Q: A tryptophan sits in a loop at one site on dUTPase from Limosilactobacillus, with helices and other loops around it. The binder is a nanobody, numbered straight along its chain rather than by an antibody scheme.

The target sequence is: MINWTTLLHQVIDLELDVDEAKELTIGPEARKQTIFVALDVELAKLANSNGWFNVLDQPTEDAPKAFEHYLKSLELLLLFSAKQQWTHLIVMDQKQWDLIKRTKPTTKLADLNKQYLAIKHFLNDAYYNHRQESFRHAWHLLIKWGMVDLGFSSEEITTKYKELIEQQRAHWVKD

The starting nanobody is: DVQLQASGGGSVQAGGSLRLSCVASQNLPRFYEVGWYRQVPGSQRERVALINLGRISYAGSVEGRFTISRDNAKNSIYLQMNNLKPEDSAVYYCRAVSSSEYWGQGTQVTVSS

A model of the two together, with the target as the first chain:
């Protein structure tokens, strides 16, 4: 099972370093909204990497980019949980983990549509209506999407998430 | 690490058929996208057929003649090529994608008039 608390601390530490390096002075609500908008964009890029919903165009996807957008979505969702003071909601016991890992992969267009719209619904409900259970549902669906539907392994996620964090740190932060 | 081994190419007369196979060394079910690409010397590799999640798609030039399939129990990806034309002559490469992309070594298909 992935240690989600470790991944959460990594992105929190990154944000602190980037804020210091960039000397950002935005209010707490604007920061939360910025993270939420960035998350929304990365979820759309993840979906577009597969492109199942392209009914008017030829399927065009950048399949190698799907993992990158998944890692960025994890990063931003975890950071959002910190801004909502909901970090206890990302903790997962072995029973919850096993339940998610046993779900059937979603591969049909109609079901992929429903899954994507559910994630967006629950995130919006969590933000606007302060619904912790909606956040937990969106969180579990994002885990399922990457690990069950797209087949990303715990080792790949853990290793490459850390690499992404360090690449972002190196880009924005001097020694 | 995953290796893909392509086979089944060869020479055939126009109108003939070939079946390409690509065997993954392990764990084919974890790849959400599998496909076949082809390349003639001096050109870019072009998409021929894909399975992305549950969706199958083909290049327009091969639609109706080629059929892609996968057998996860055998870690195998197939391309059935019917009614072959000289313009189908190329090296055919299988591809599998998860967190990374993996390519087979290619198999030559030659279609004579």

How do the two meet?

A: All structures and binding changes here are computed, not measured, and reflect how a model rates each variant's predicted interface. The nanobody's CDR1 rests on the target's N50, A63, L150 and F152. CDR2 reaches the target's N50, G51, T107 and L112, and CDR3 meets its A63, P64, F67 and E156. Every substitution is in the nanobody, and each variant is built on and compared with the current lead, initially this starting design.

Q: What does N52Y do in CDR2?

A: It gives a large predicted loss. The nanobody's N52 only grazes the target's N50, yet with tyrosine the model cannot place the binder reliably. There may be too little room for a ring.

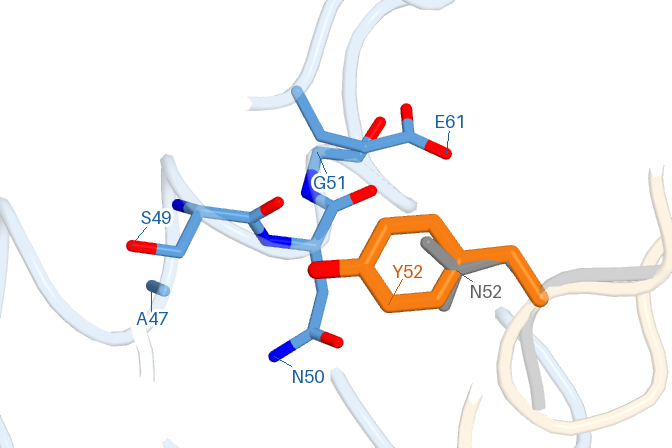
N52Y, laid onto the earlier pose near the target's N50, G51 and E61, with the old side chain gray, the new one orange and target residues blue. Throughout, dashed lines are the polar contacts of just the one model drawn; the text follows the consensus of the predictions, so the two can differ.

Q: And S99Y, in CDR3?

A: The predicted effect is negative. S99 lies against the target's F67 and hydrogen-bonds to its E156, whereas the variant has no dependable pose. Tyrosine keeps a hydroxyl but probably holds it too far out for that bond.

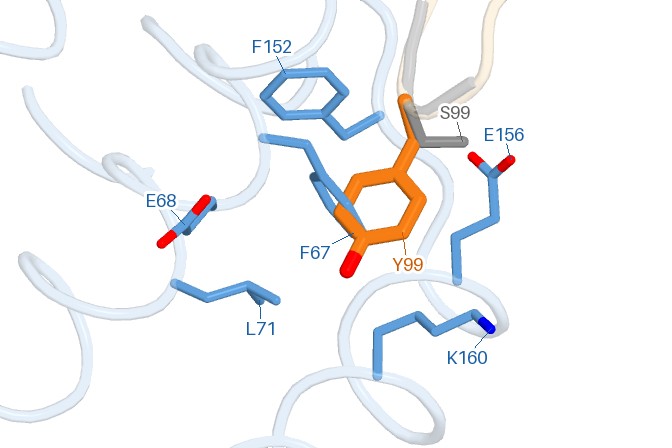
S99Y, laid onto the earlier pose near the target's F67, F152 and E156.

Q: How does L50V+G54Y+Y58F fare?

A: A predicted loss, with the binding mode uncertain. Of these CDR2 residues, only G54 has a steady contact, a backbone-to-backbone hydrogen bond with the target's T107. Tyrosine might crowd that close approach, but the three substitutions cannot be separated.

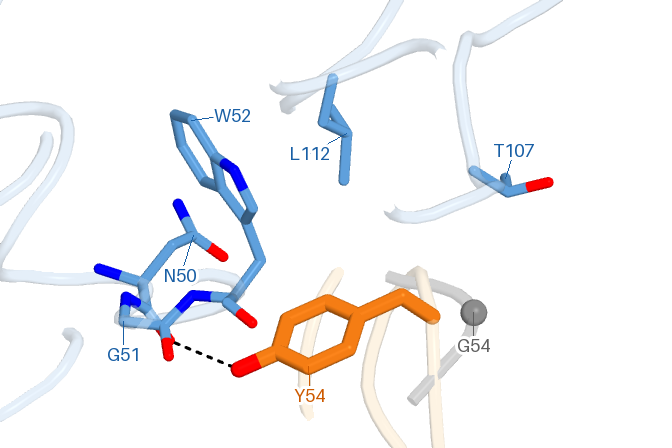
G54Y, with the target's N50, W52 and T107.

Q: What about S98W in CDR3?

A: That brings a predicted loss. S98 brushes the target's L150, F152 and E156. Tryptophan could in principle pack against the first two, but no convincing complex emerges, perhaps because its rigid rings fit poorly.

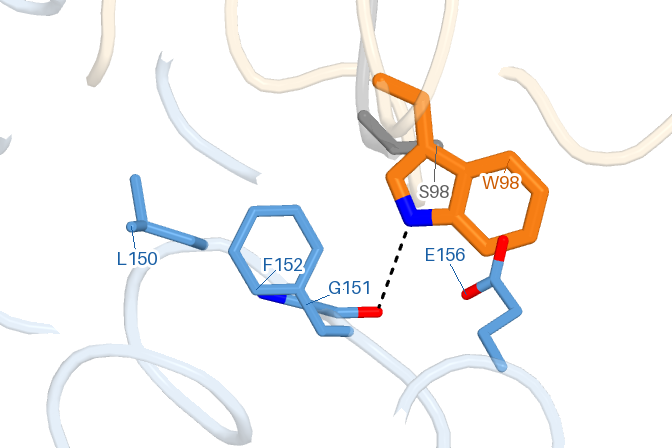
S98W, with the target's L150, F152 and E156.

Q: What happens with N52R+G54Y+R95E?

A: The effect is predicted to be negative, and the binder's placement becomes doubtful. N52 and R95 only skim the target's N50 and P64, respectively, while G54 has its bond to T107. Either added bulk in CDR2 or the charge reversal in CDR3 could be responsible.

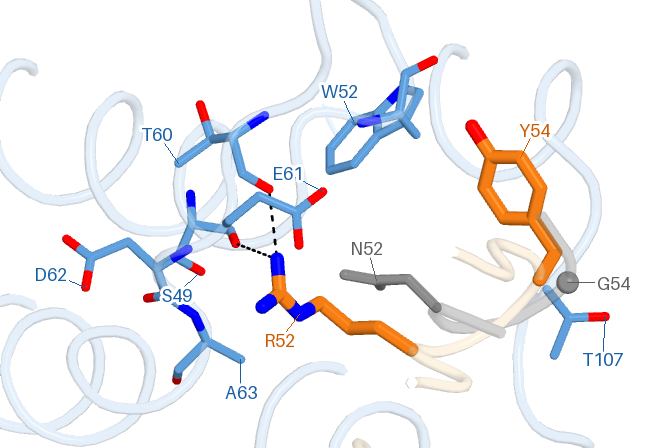
N52R and G54Y, with the target's W52, E61 and T107.

Q: And R55A+V97I?

A: This pair yields a predicted loss and no trustworthy pose. R55 in CDR2 hydrogen-bonds to the backbone of the target's G51, and V97 in CDR3 sits against its A63. Alanine has no side-chain donor and isoleucine needs more room, so either may matter.

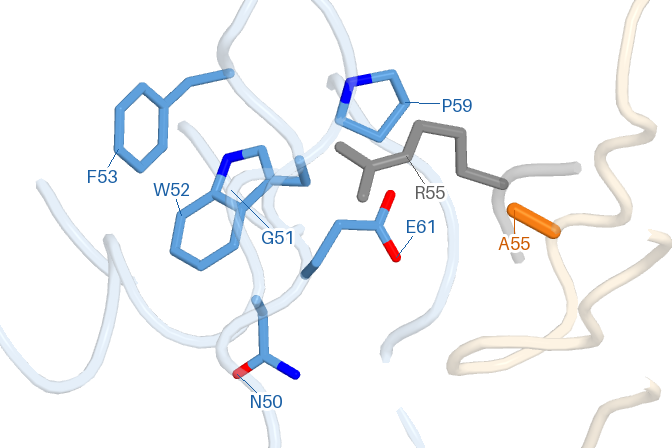
R55A, with the target's G51, W52 and P59.

Q: What does G54S+S98R do?

A: It gives a predicted gain and becomes the current lead. Where glycine bonds through its backbone, S54 packs against the target's T107 and hydrogen-bonds to that residue's backbone. R98 turns a glancing contact into packing on the target's G151 and a salt bridge with E156. A long, positive side chain plausibly suits that acidic spot, though this variant does not apportion the credit.

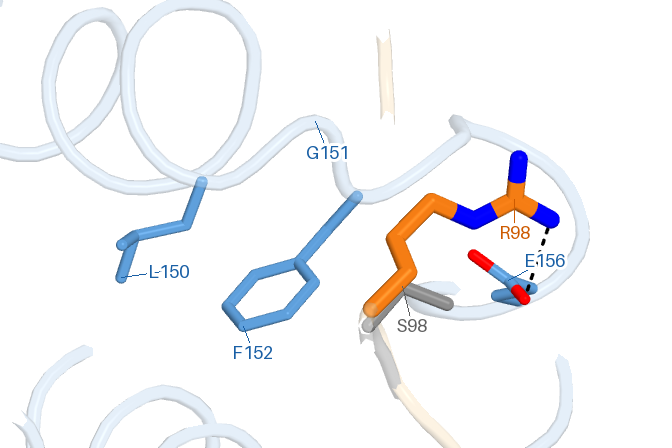
S98R, with the target's G151, F152 and E156.

Q: How about R30H+Y32Q+R95N?

A: The predicted loss is large, and the pose is unresolved. In CDR1, R30 packs on the target's G151 and bonds to its backbone, while Y32 bonds to the A63 backbone and covers A63, L150 and F152. R95 hardly reaches P64. Removing the ring from a nonpolar patch is a plausible cause, but it is not isolated.

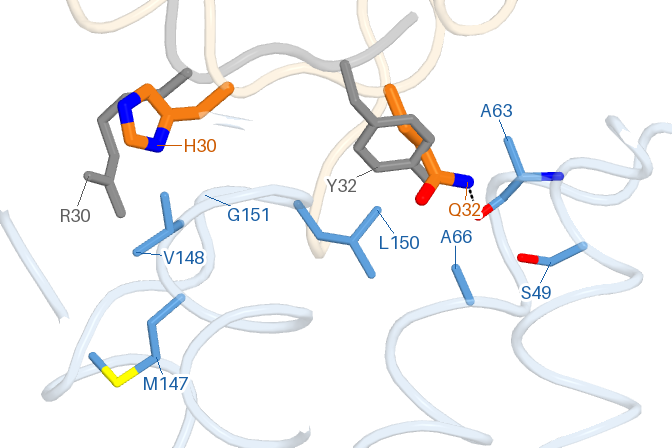
Y32Q and R30H, with the target's A63, L150 and G151.

Q: What is the result of S99D?

A: A strongly negative predicted effect, with no reliable placement. Serine can donate a hydrogen bond to the target's E156. Aspartate would instead bring a negative charge beside that acid and the nonpolar F67, which probably repels the first and suits neither.

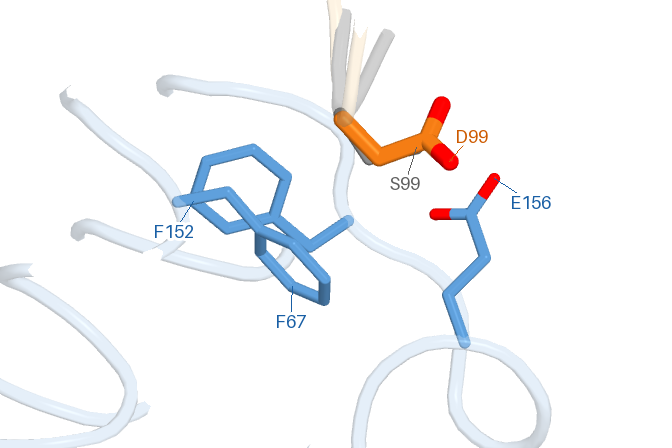
S99D, with the target's F67, F152 and E156.

Q: And R55Q+R95V+S99V?

A: Together they produce a large predicted loss and an uncertain complex. They remove the arginine bonded to the target's G51 backbone, the arginine grazing P64 and the hydroxyl bonded to E156. Valine cannot replace that hydroxyl, though the other substitutions may contribute.

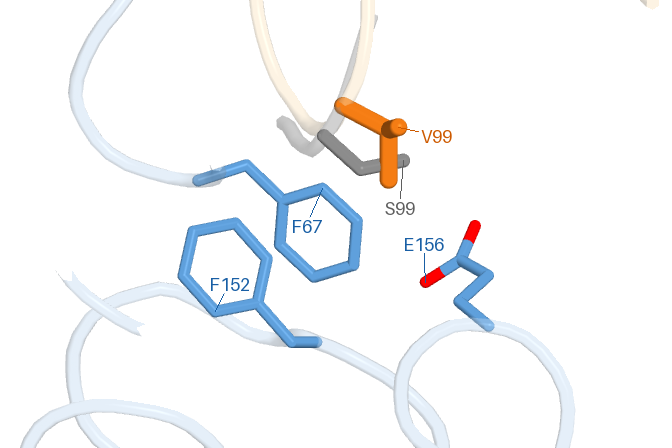
S99V, with the target's F67, F152 and E156.

Q: What about the chemically conservative R95K+S99T?

A: The predicted effect is strongly negative, again without a settled pose. Lysine keeps the charge near the target's P64, and threonine keeps a hydroxyl for E156. Its extra methyl might crowd F67, fitting a need for serine's small size, but R95K could also be the cause.

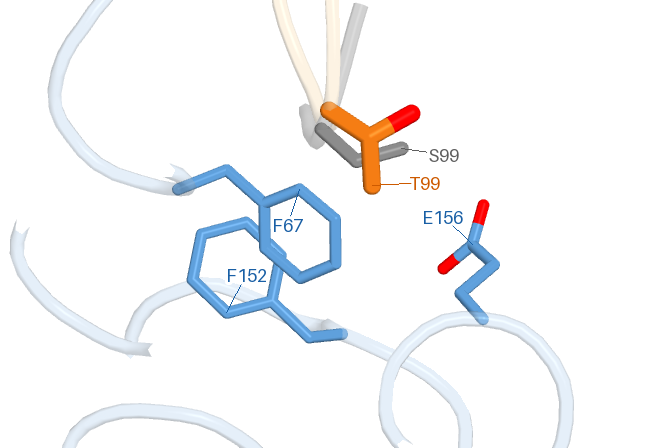
S99T, with the target's F67, F152 and E156.

Q: What does L53R do in CDR2?

A: It causes a large predicted loss. L53 nestles against the target's T107 and L112, and with arginine the model finds no credible arrangement. Burying a charge beside that leucine is probably costly.

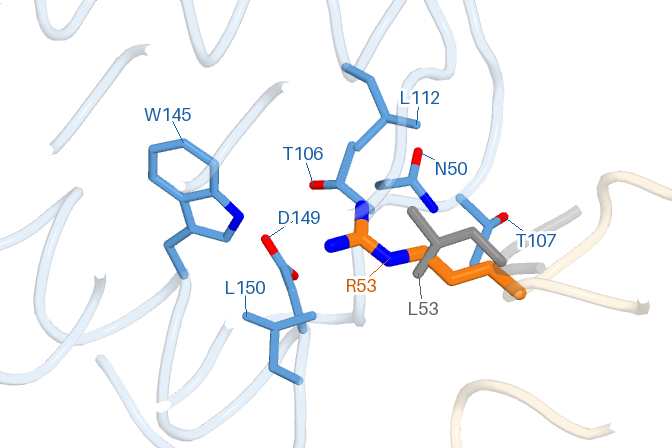
L53R, with the target's N50, T107, L112 and L150.

Q: And R98K?

A: A predicted loss. Like arginine, lysine packs on the target's G151 and forms a salt bridge with E156, so the contacts do not explain the difference. Arginine's flat guanidinium group may offer better geometry.

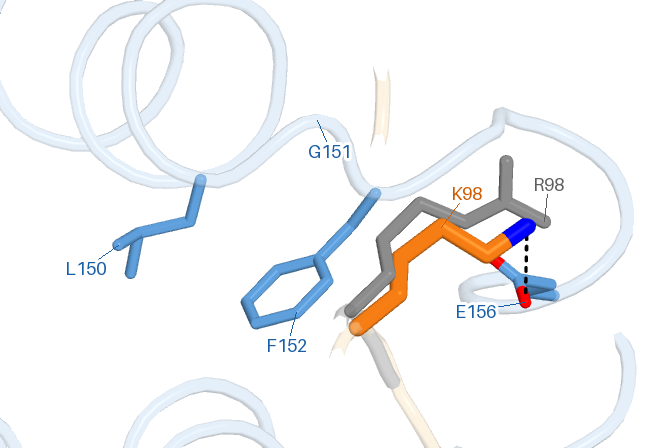
R98K, with the target's G151 and E156.

Q: How does Y32W fare in CDR1?

A: The predicted effect is positive, making this the current lead. Tryptophan gives up tyrosine's bond to the target's A63 backbone and its packing on F152, but keeps A63 and L150 and adds N50 and A66. Broader coverage seems to outweigh the lost bond. Elsewhere, the nanobody's R47 and N52 gain hydrogen bonds to the backbones of the target's P59 and N50, respectively, and R55 packs on the target's W52.

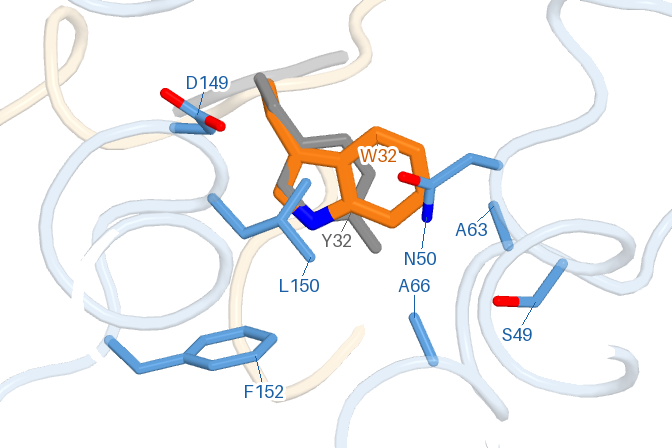
Y32W, with the target's N50, A63, A66 and L150.

Q: What about L53F?

A: It delivers a large predicted gain and is carried forward. Phenylalanine keeps leucine's contacts with the target's T107 and L112 and also reaches N50 and L150. An uncharged ring apparently fills this partly nonpolar space better. In addition, the nanobody's L50 settles against the target's P59, S54 gains a backbone-to-backbone bond with T107, and R98 bonds to the G151 backbone.

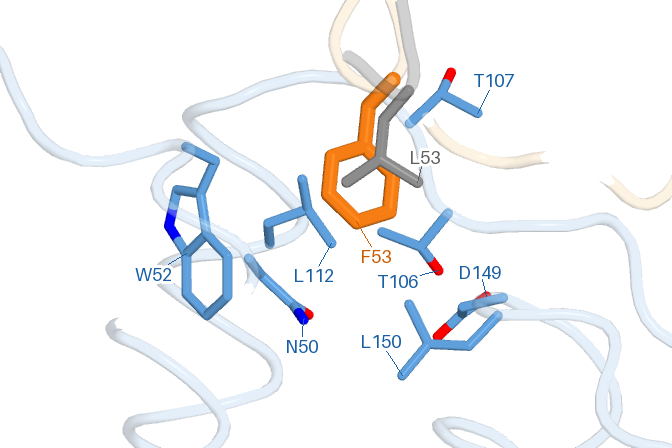
L53F, with the target's N50, T107, L112 and L150.

Q: And R30K+E33Q+R55Q?

A: This is a predicted gain, so it takes over as the current lead. K30 still packs on the target's G151 but loses arginine's bonds to the G151 and F152 backbones. Q33, also in CDR1, sheds a negative charge while remaining peripheral, near the target's N50 and A63. Position 55 trades a bond to the target's W52 backbone for one to the T107 backbone, plus packing on L109. The nanobody's R95 now packs on P64. No single substitution can be credited, but R55Q is evidently tolerated in this setting.

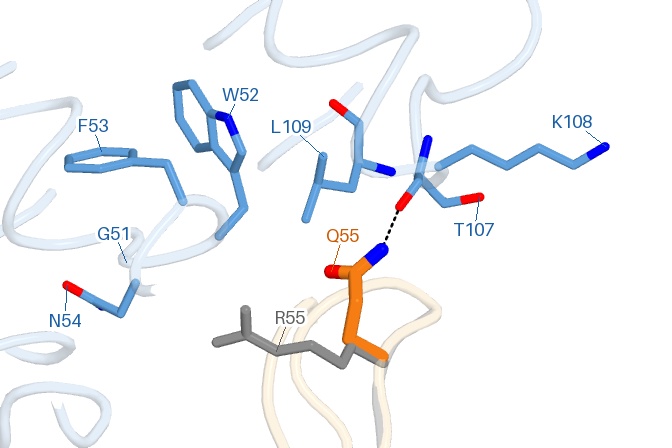
R55Q, with the target's W52, T107 and L109.

Q: What does S54A do?

A: The prediction is essentially unchanged, and the current lead keeps serine. Alanine loses the hydroxyl's bond to the target's T107 but retains the packing and the backbone-to-backbone bond. This suggests the hydroxyl adds little and a small side chain suffices.

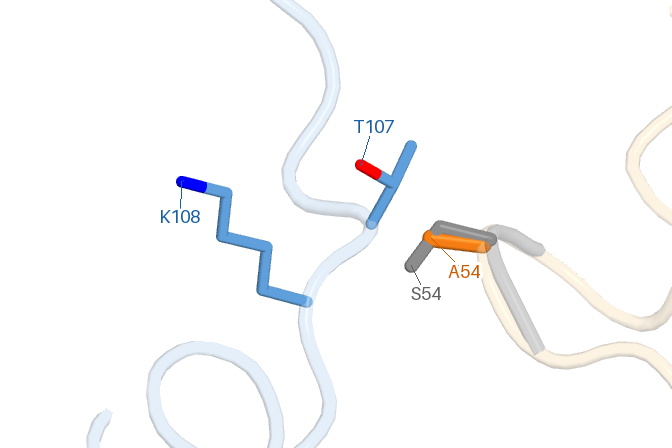
S54A, with the target's T107 and K108.

Q: How does Q33N+S54Y+R98E come out?

A: With a large predicted loss. N33 moves into contact with the target's A63, but Y54 only packs on T107, losing the hydrogen bonds. E98 gives up the G151 contacts and replaces the salt bridge with a like charge near E156. The nanobody's R47, Q55 and R95 also lose contacts with the target's P59, L109 and P64, respectively. Repulsion and crowding are both likely, in unknown shares.

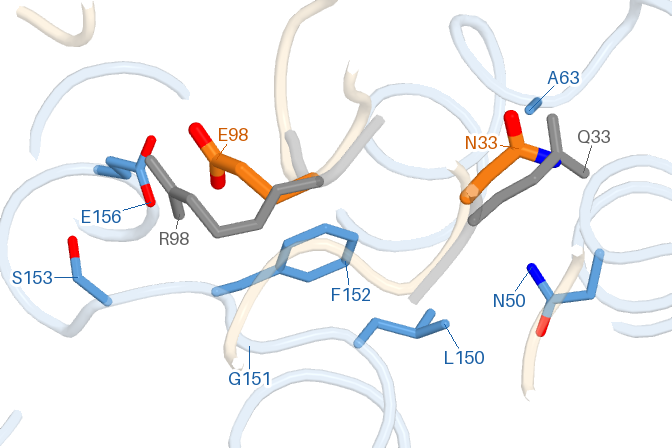
R98E and Q33N, with the target's A63, G151 and E156.

Q: Which design is best overall?

A: The one carrying R30K+Y32W+E33Q+L53F+G54S+R55Q+S98R, a large predicted gain over the start with a confidently modelled interface.

Its sequence is: DVQLQASGGGSVQAGGSLRLSCVASQNLPKFWQVGWYRQVPGSQRERVALINFSQISYAGSVEGRFTISRDNAKNSIYLQMNNLKPEDSAVYYCRAVRSSEYWGQGTQVTVSS

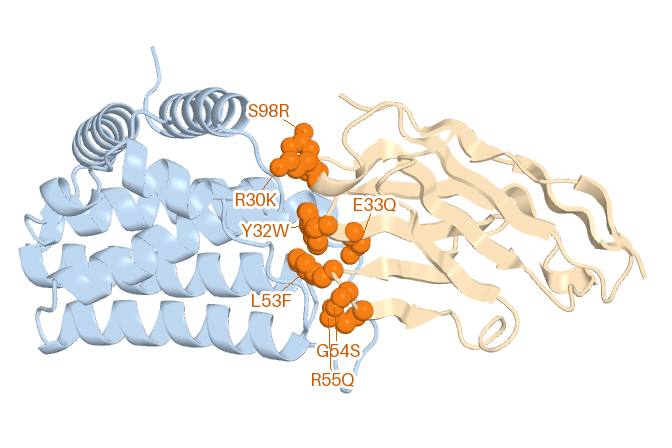
The whole final complex, with the target pale blue, the binder pale orange and side chains that differ from the start as orange spheres.

Q: What does this target want from a binder?

A: The predictions favor large aromatics at two nanobody positions, W32 over the target's A63 and A66, and F53 against T107 and L112, with both touching N50 and L150. At the target's E156 they favor arginine at 98, ahead of lysine, and serine at 99. A small residue at 54, serine or alanine, suits the backbone pairing with T107, and Q55 fits alongside on L109.

In the final model, the target's E61 also makes salt bridges with the nanobody's R47 and R95 and a hydrogen bond with Y37. Those are worth keeping, although none of these positions is varied alone.

The predictions disfavor acids facing E156, arginine at 53, tyrosine at 52 or 99 and tryptophan at 98. Tyrosine at 54 and replacements for R95 are suspect too, though they appear only in combinations. Extra bulk seems to help where there is nonpolar surface to cover and room to cover it.